The site on the redox-sensing transcriptional repressor Rex from Roseiflexus sp. poses a problem of mixed chemistry: a binder has to cover helices rich in aliphatic and aromatic side chains while accommodating the charged and polar groups around them. The starting point is an 86-residue helical minibinder. Every structure and every effect reported here comes from computational prediction, with nothing measured.

Target sequence: MDRMEEPPDVVIRRLPLYARSLRYLLQEGVESVSSQELGDRINVTAAQIRKDLSYFGEFGKQGIGYNVRKLLQQIEDILGLTREWPVAVVGIGHLGEAIARYEGFRQQGIRIAGLFDSNPSKIGTVIDGMTVQSIEEADRIIREQGIRLAIIAVPARSAQEVTDRLVMAGVRAILSYAPTVLQVPDGVWVRYIDPVAILHSMTYYLARDINSARHNSPES

Starting binder: GDDDDDDSEEERRERLRKALKKALTFYEMEAVHLYFPALYAEHGHNLDHPEVRRVRRIIEQLFDVLAEDDPAIRDLMEKFLEVLRQ

Predicted complex (target, then binder):
Amino acid sequence: MDRMEEPPDVVIRRLPLYARSLRYLLQEGVESVSSQELGDRINVTAAQIRKDLSYFGEFGKQGIGYNVRKLLQQIEDILGLTREWPVAVVGIGHLGEAIARYEGFRQQGIRIAGLFDSNPSKIGTVIDGMTVQSIEEADRIIREQGIRLAIIAVPARSAQEVTDRLVMAGVRAILSYAPTVLQVPDGVWVRYIDPVAILHSMTYYLARDINSARHNSPES
Amino acid sequence: GDDDDDDSEEERRERLRKALKKALTFYEMEAVHLYFPALYAEHGHNLDHPEVRRVRRIIEQLFDVLAEDDPAIRDLMEKFLEVLRQ
């Protein structure tokens, strides 16, 4: 079938969730897992898991489930995580620094290979043994180290200019914490993360829980 | 007679946990976890700053509900608590 050649983006976005759950199962010594058990851990139906994996071949045996180590290996192969990905971080304010220090990326096949800023007060500072360099050096370092993925944490007003420079230097995938939509050419992928928006969406659920407790308390 | 249909605290908590697990992925919690140290540093590591207090409270409520049965969320919670000690 023609769709077997290119899975939908939503399927690709779910694969890392499967991999994370499988890594924890492997650490716990679990040897096999059903699609129901795996789905329960990440709030995905067993049918959805089987459908997602079907884009990449035949996995598991009907009624038996999946070998945890083997499935994890297969998903990591699909995601390209058998190699290490050098990544640039641009914008070394407080958020960029927190991103640069985050150890969780190494477990996911990511190496922070460059830290860049335009602010003279940031250039030359050292974060976890890495020197913050001028954005003017980014083109050279990106080309030399084969960096294809960048994380940006610059203010919104600077985000488009920084993006254009990174794309010109060879970056093809951008994870943006900047609260603005970026214009990129075909063949460049962008993902957006807005932690404040995430927090505010969650207060909806927390507030409704508080109100439900008050309405369901007939005594006093 | 007069049966009040008040949910137990446990039942209400379980409904909240299910709703949050449906609405929030690990990677969204990871992003929130990275944001807090930045906010904290921006305000001079001042736990009494109103915005730091507000964001901390939200994150603590999310962890209280979500970390119970998710070891990856529990790991993030421990790192968050380490940040608070700075």

Each mutant is built on and compared with the baseline, the best design so far.

Asp7Ser with Ala31Phe leaves a weaker predicted binder, so the baseline stays. Binder Ala31 sits against target Ile193, and the phenylalanine also reaches target Leu175, while Ser7 gives up a marginal contact. Binder Tyr35 loses target Leu199, suggesting that the ring disturbs the seating of helix 2, though neither swap is tested alone.

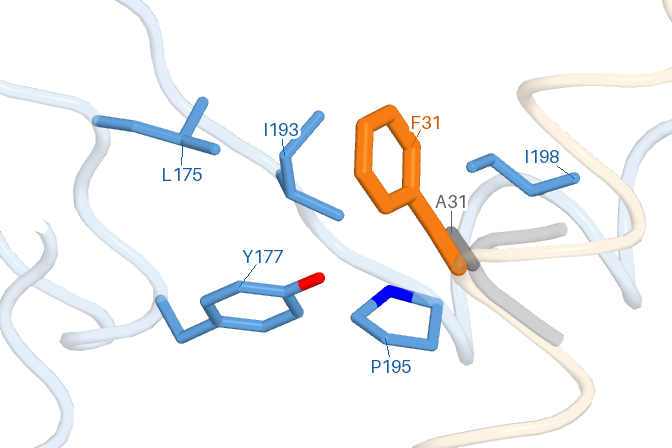
Ala31Phe, with the old side chain gray, the new one orange, and target Leu175, Tyr177, Ile193, Pro195 and Ile198 blue. Each close-up shows one of several predicted models, with close polar atoms joined by dashes; the text follows the consensus of the predictions, so the two can differ.

In the Tyr27Glu mutant, predicted recognition of the target is slightly improved, and it becomes the baseline. The tyrosine, in helix 2, lies against target Pro16 and Leu17 and hydrogen-bonds to the Pro16 backbone. Glutamate only grazes target Leu17 and Arg20, but a negative charge near that arginine may outweigh the lost packing.

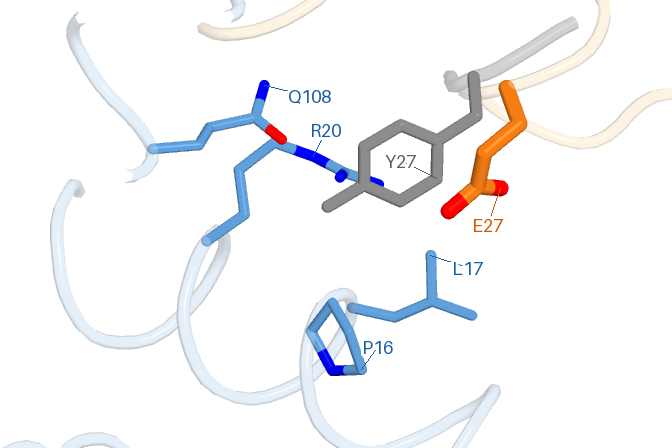
Tyr27Glu with target Pro16, Leu17, Arg20 and Gln108.

In silico, the Gly1Ser mutant's affinity is on par with the baseline, and the swap is dropped. Neither residue at the binder's N-terminus holds a lasting contact with Rex.

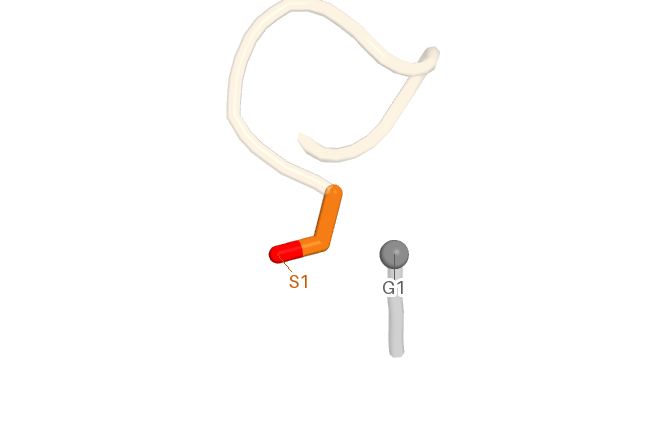
Gly1Ser, with the old binder overlaid on the new pose and no target residue close enough to draw.

The computed verdict on Arg15Lys with Glu42Lys is steady binding, and neither is kept. Position 15, in helix 1, stays off the target. In helix 2, Lys42 rests against target His94, which the glutamate only brushes, without evident benefit.

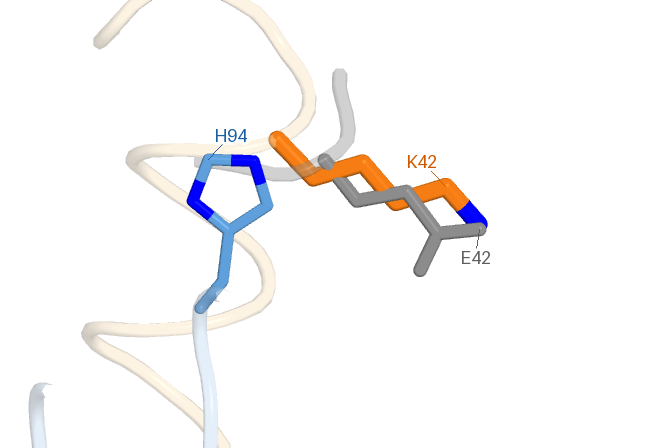
Glu42Lys beside target His94.

Val32Ile is flagged as probably indistinguishable from the baseline in modelled binding, and valine stays. Both side chains reach from helix 2 to target Ile198 and Leu199, so this hydrophobic patch seems to accept an extra carbon without rewarding it.

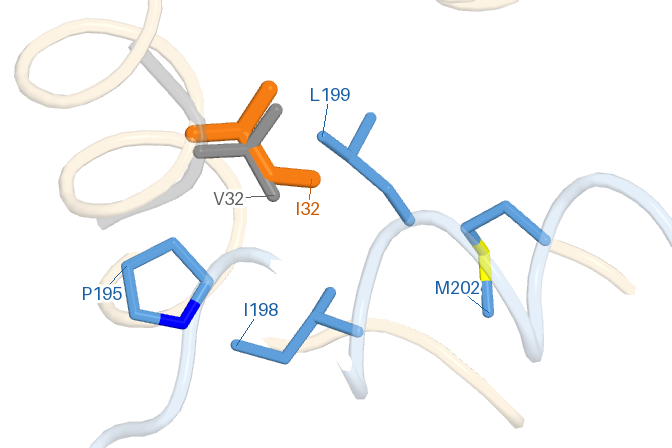
Val32Ile with target Pro195, Ile198, Leu199 and Met202.

Judged against the baseline, Ala23Tyr with Pro37Ile confers greatly improved predicted binding, and both carry forward. Binder residue 23 meets target Tyr205 before and after. Ile37 settles onto target Ala98, which proline scarcely reaches, and binder Lys79 gains target Tyr102. Proline lacks the amide hydrogen that a helix uses for backbone bonding, so replacing it may steady helix 2 as well as add packing. This mutant alone cannot divide the credit.

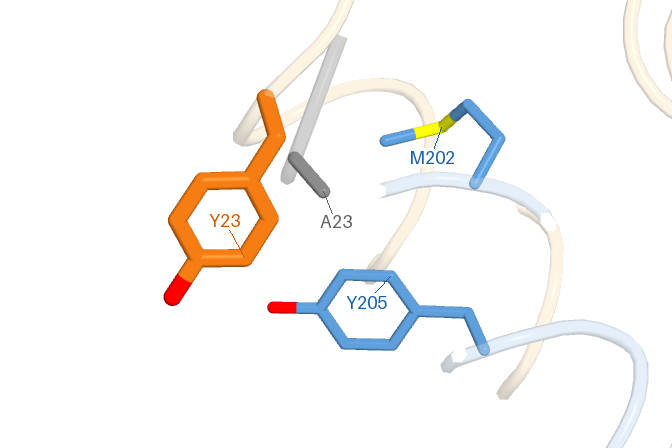
Ala23Tyr with target Met202 and Tyr205.

Asp6Gly, His33Phe, Glu42Lys and Gln61Met together leave an equally good binder by prediction, and are set aside. Phe33 makes fuller contact with target Tyr102 than histidine does, binder residues 42 and 61 keep target His94 and Leu206 respectively, and residue 6 stays free. Binder Lys79 loses target Tyr102, so one contact may simply replace another.

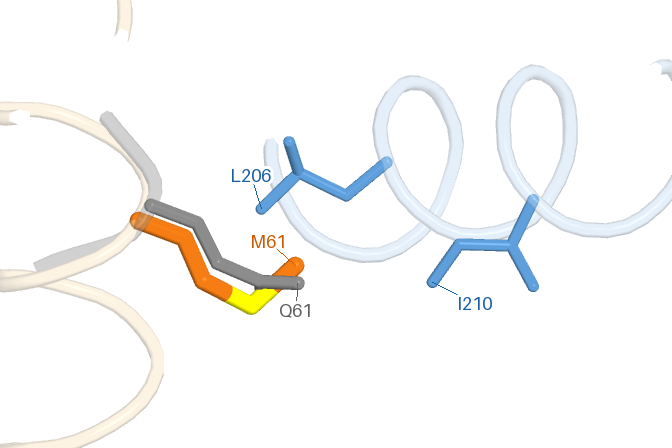
Gln61Met with target Leu206 and Ile210.

In the Arg57Asn and Leu81Tyr mutant, modelled recognition is slightly poorer, and the baseline holds. These positions, in helices 3 and 4, have no stable target contact before or after, so direct contacts do not explain the decline. The effect may be indirect, since binder Phe26, Ile58 and Pro71 lose their packing against target Arg20, Leu199 and Tyr24.

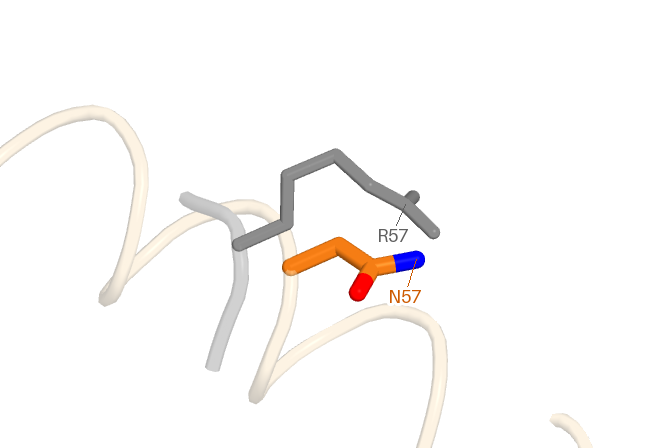
Arg57Asn, with no target residue near enough to draw.

With Asp5Ala, Tyr23Ala, Ile37Val and Glu42Lys, computed affinity improves slightly, making this the baseline. Residue 5 remains off the target, while binder residues 23, 37 and 42 retain target Tyr205, Ala98 and His94. Binder Leu16 also regains target Tyr205. No single swap owns the small gain, but returning to Ala23 at no net cost suggests that the earlier large gain owes more to replacing Pro37.

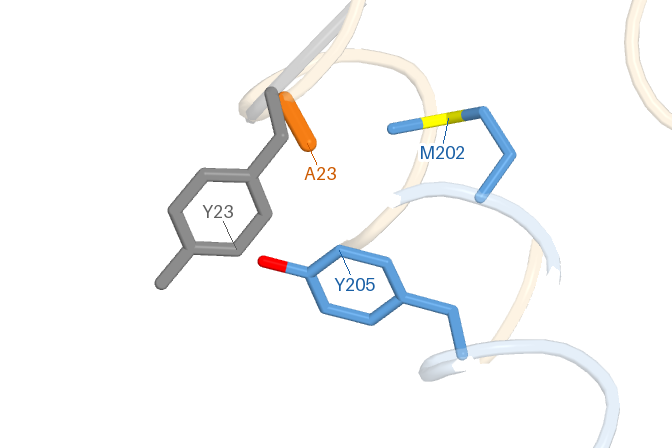
Tyr23Ala with target Met202 and Tyr205.

For Ala41Ser, the predicted binding verdict is steady, and alanine stays. The serine, in helix 2, turns a glancing contact with target His94 into packing and a hydrogen bond. That bond may only repay the cost of taking water away from the two polar groups.

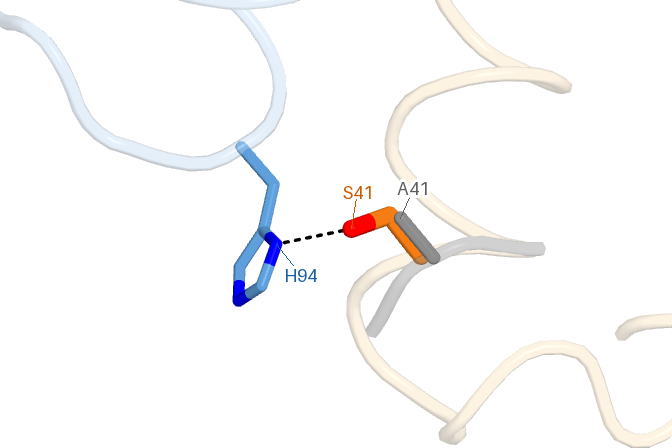
Ala41Ser beside target His94.

Lys21Asn is flagged as probably no different from the baseline in predicted binding, and is not retained. The helix 1 lysine only skims target Asn43, and asparagine has no regular partner, so there appears to be little to lose.

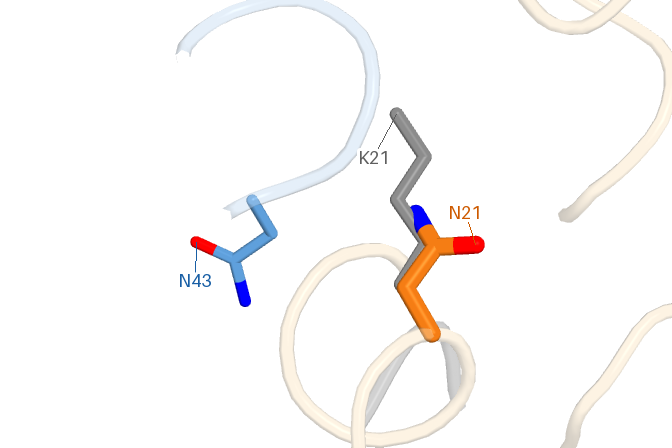
Lys21Asn near target Asn43.

Relative to the baseline, Ala23Ile with Val32Met confers no change in computed binding, and both are dropped. Ile23 adds target Met202 to its contact with Tyr205, and Met32 keeps target Ile198 and Leu199. Binder Leu16 and Ala19 both lose target Tyr205, so the added bulk may just redistribute packing along helix 1.

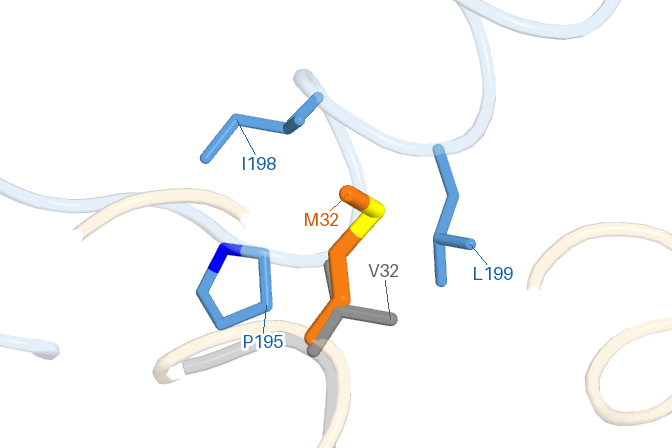
Val32Met with target Pro195, Ile198 and Leu199.

Leu62Gln with Asp75Ile leaves the binder weaker in prediction, and the baseline stands. In helix 3, Gln62 still meets target Met202, but sets a polar amide against a greasy side chain. In helix 4, Ile75 forfeits the aspartate's hydrogen bond to target Tyr24 and most of its packing there. The salt bridge that binder Glu27 makes with target Arg20 in the baseline also disappears. Either swap could be responsible.

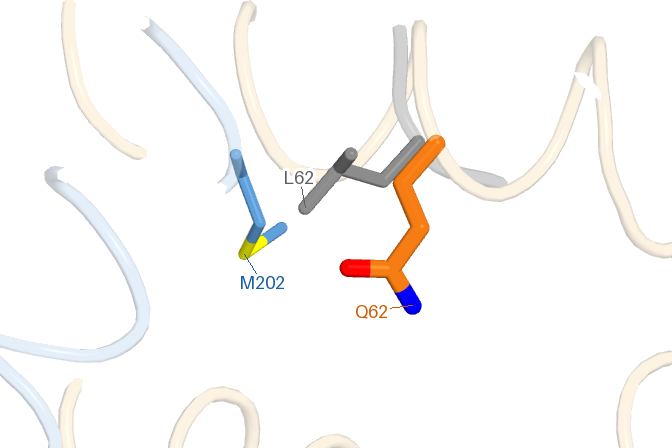
Leu62Gln beside target Met202.

In the Val37Thr and Ile59Val mutant, expected recognition equals that of the baseline, which is unchanged. Threonine, similar in shape to valine, keeps the contact with target Ala98, and binder residue 59 stays at the fringe of target Leu199. Position 37 thus appears to accept several beta-branched residues, even a polar one.

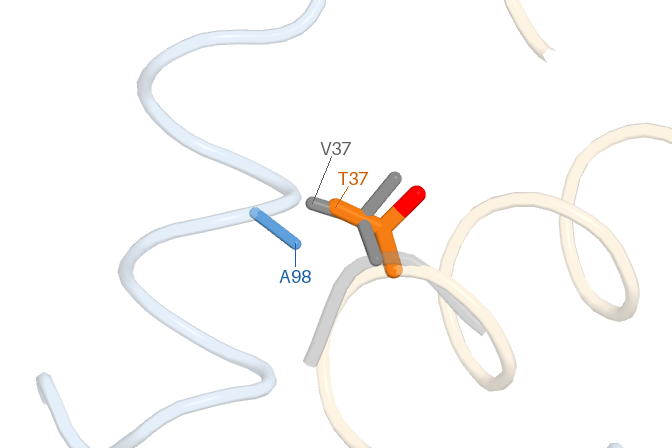
Val37Thr beside target Ala98.

In silico, Val32Ala with Gln61Met matches the baseline's affinity, and neither carries forward. Ala32 keeps target Leu199 but no longer reaches Ile198, while Met61 lies on target Leu206 as glutamine does. With alanine, isoleucine and methionine all tolerated, binder position 32 seems undemanding about size.

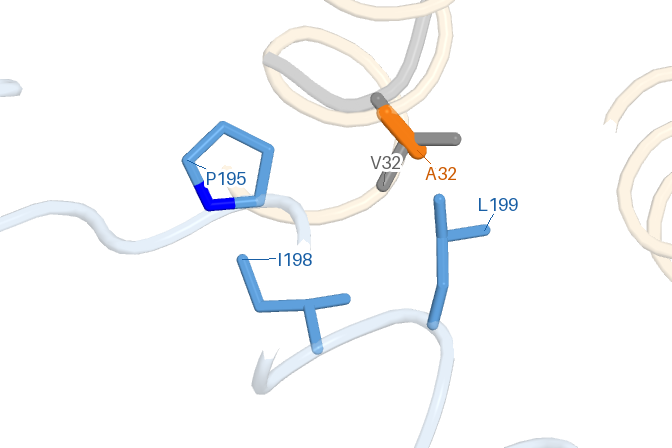
Val32Ala with target Pro195, Ile198 and Leu199.

The modelled verdict on Arg12Asn is unchanged binding, and arginine stays. In helix 1, it leans on target Ala213, whereas asparagine makes only faint contact with target Asp209, Ser212 and Ala213. This edge of the interface probably contributes little.

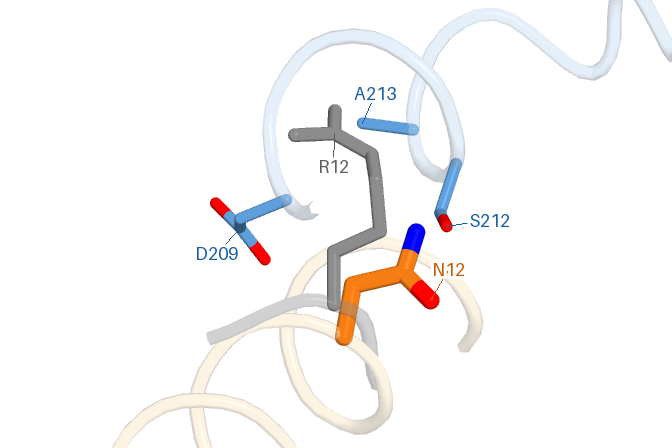
Arg12Asn with target Asp209, Ser212 and Ala213.

Glu27Phe, Val37Pro, Lys42Glu and Ala72Glu together are flagged as probably far looser in predicted binding, and are discarded. Phe27 trades the salt bridge to target Arg20 for packing against Pro16, Leu17 and Arg20, while Glu42 keeps target His94. Glu72 adds hydrogen bonds to target Ser21, but binder Asp75 loses its bond to target Tyr24. Pro37 comes away from target Ala98, as does binder Leu34. A proline disturbing helix 2 fits the earlier results, although the four swaps are not separated.

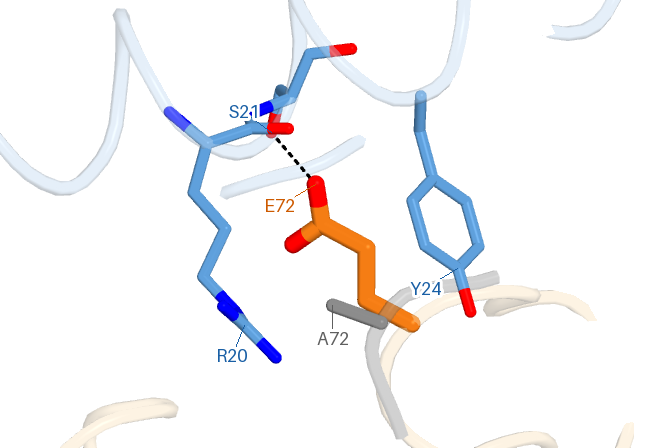
Ala72Glu with target Arg20, Ser21 and Tyr24.

The best design overall carries Asp5Ala, Tyr27Glu, Pro37Val and Glu42Lys. It is predicted to bind far better than the start, with a confidently modelled interface.

Final binder: GDDDADDSEEERRERLRKALKKALTFEEMEAVHLYFVALYAKHGHNLDHPEVRRVRRIIEQLFDVLAEDDPAIRDLMEKFLEVLRQ

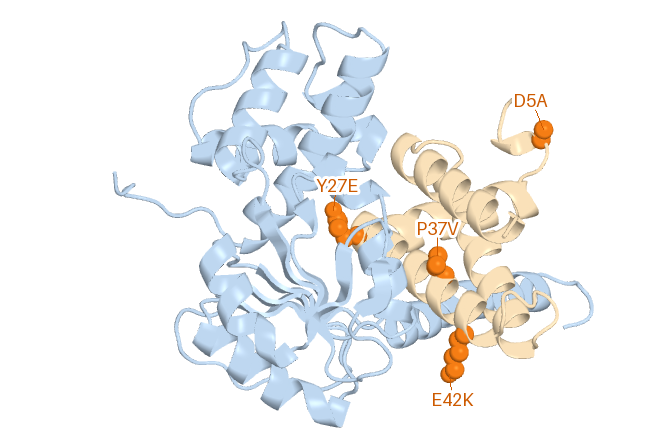
The final complex, with the target pale blue, the binder pale orange, and side chains that differ from the start as orange spheres.

The predictions favor a binder whose helix 2 lays nonpolar side chains across Rex: Ala31 against target Tyr177 and Ile193, Val32 and Tyr35 over the target stretch from Pro195 to Leu199, and Leu34 and Val37 against target Ala98. Isoleucine, valine and threonine all serve at position 37. Alongside, binder Leu16, Ala19, Leu20 and Ala23 surround target Tyr205, and binder Leu24 and Leu62 cover target Met202. At the polar rim, the models favor acids at binder positions 27 and 75, facing target Arg20 and Tyr24.

Extra bulk at binder positions 23 and 32, or a new hydrogen bond from position 41, brings no evident predicted gain. The chief thing to avoid is proline at 37, followed by a large ring at 31, a polar residue at 62 and loss of the hydrogen bond at 75, each inferred from mutants that carry more than one swap.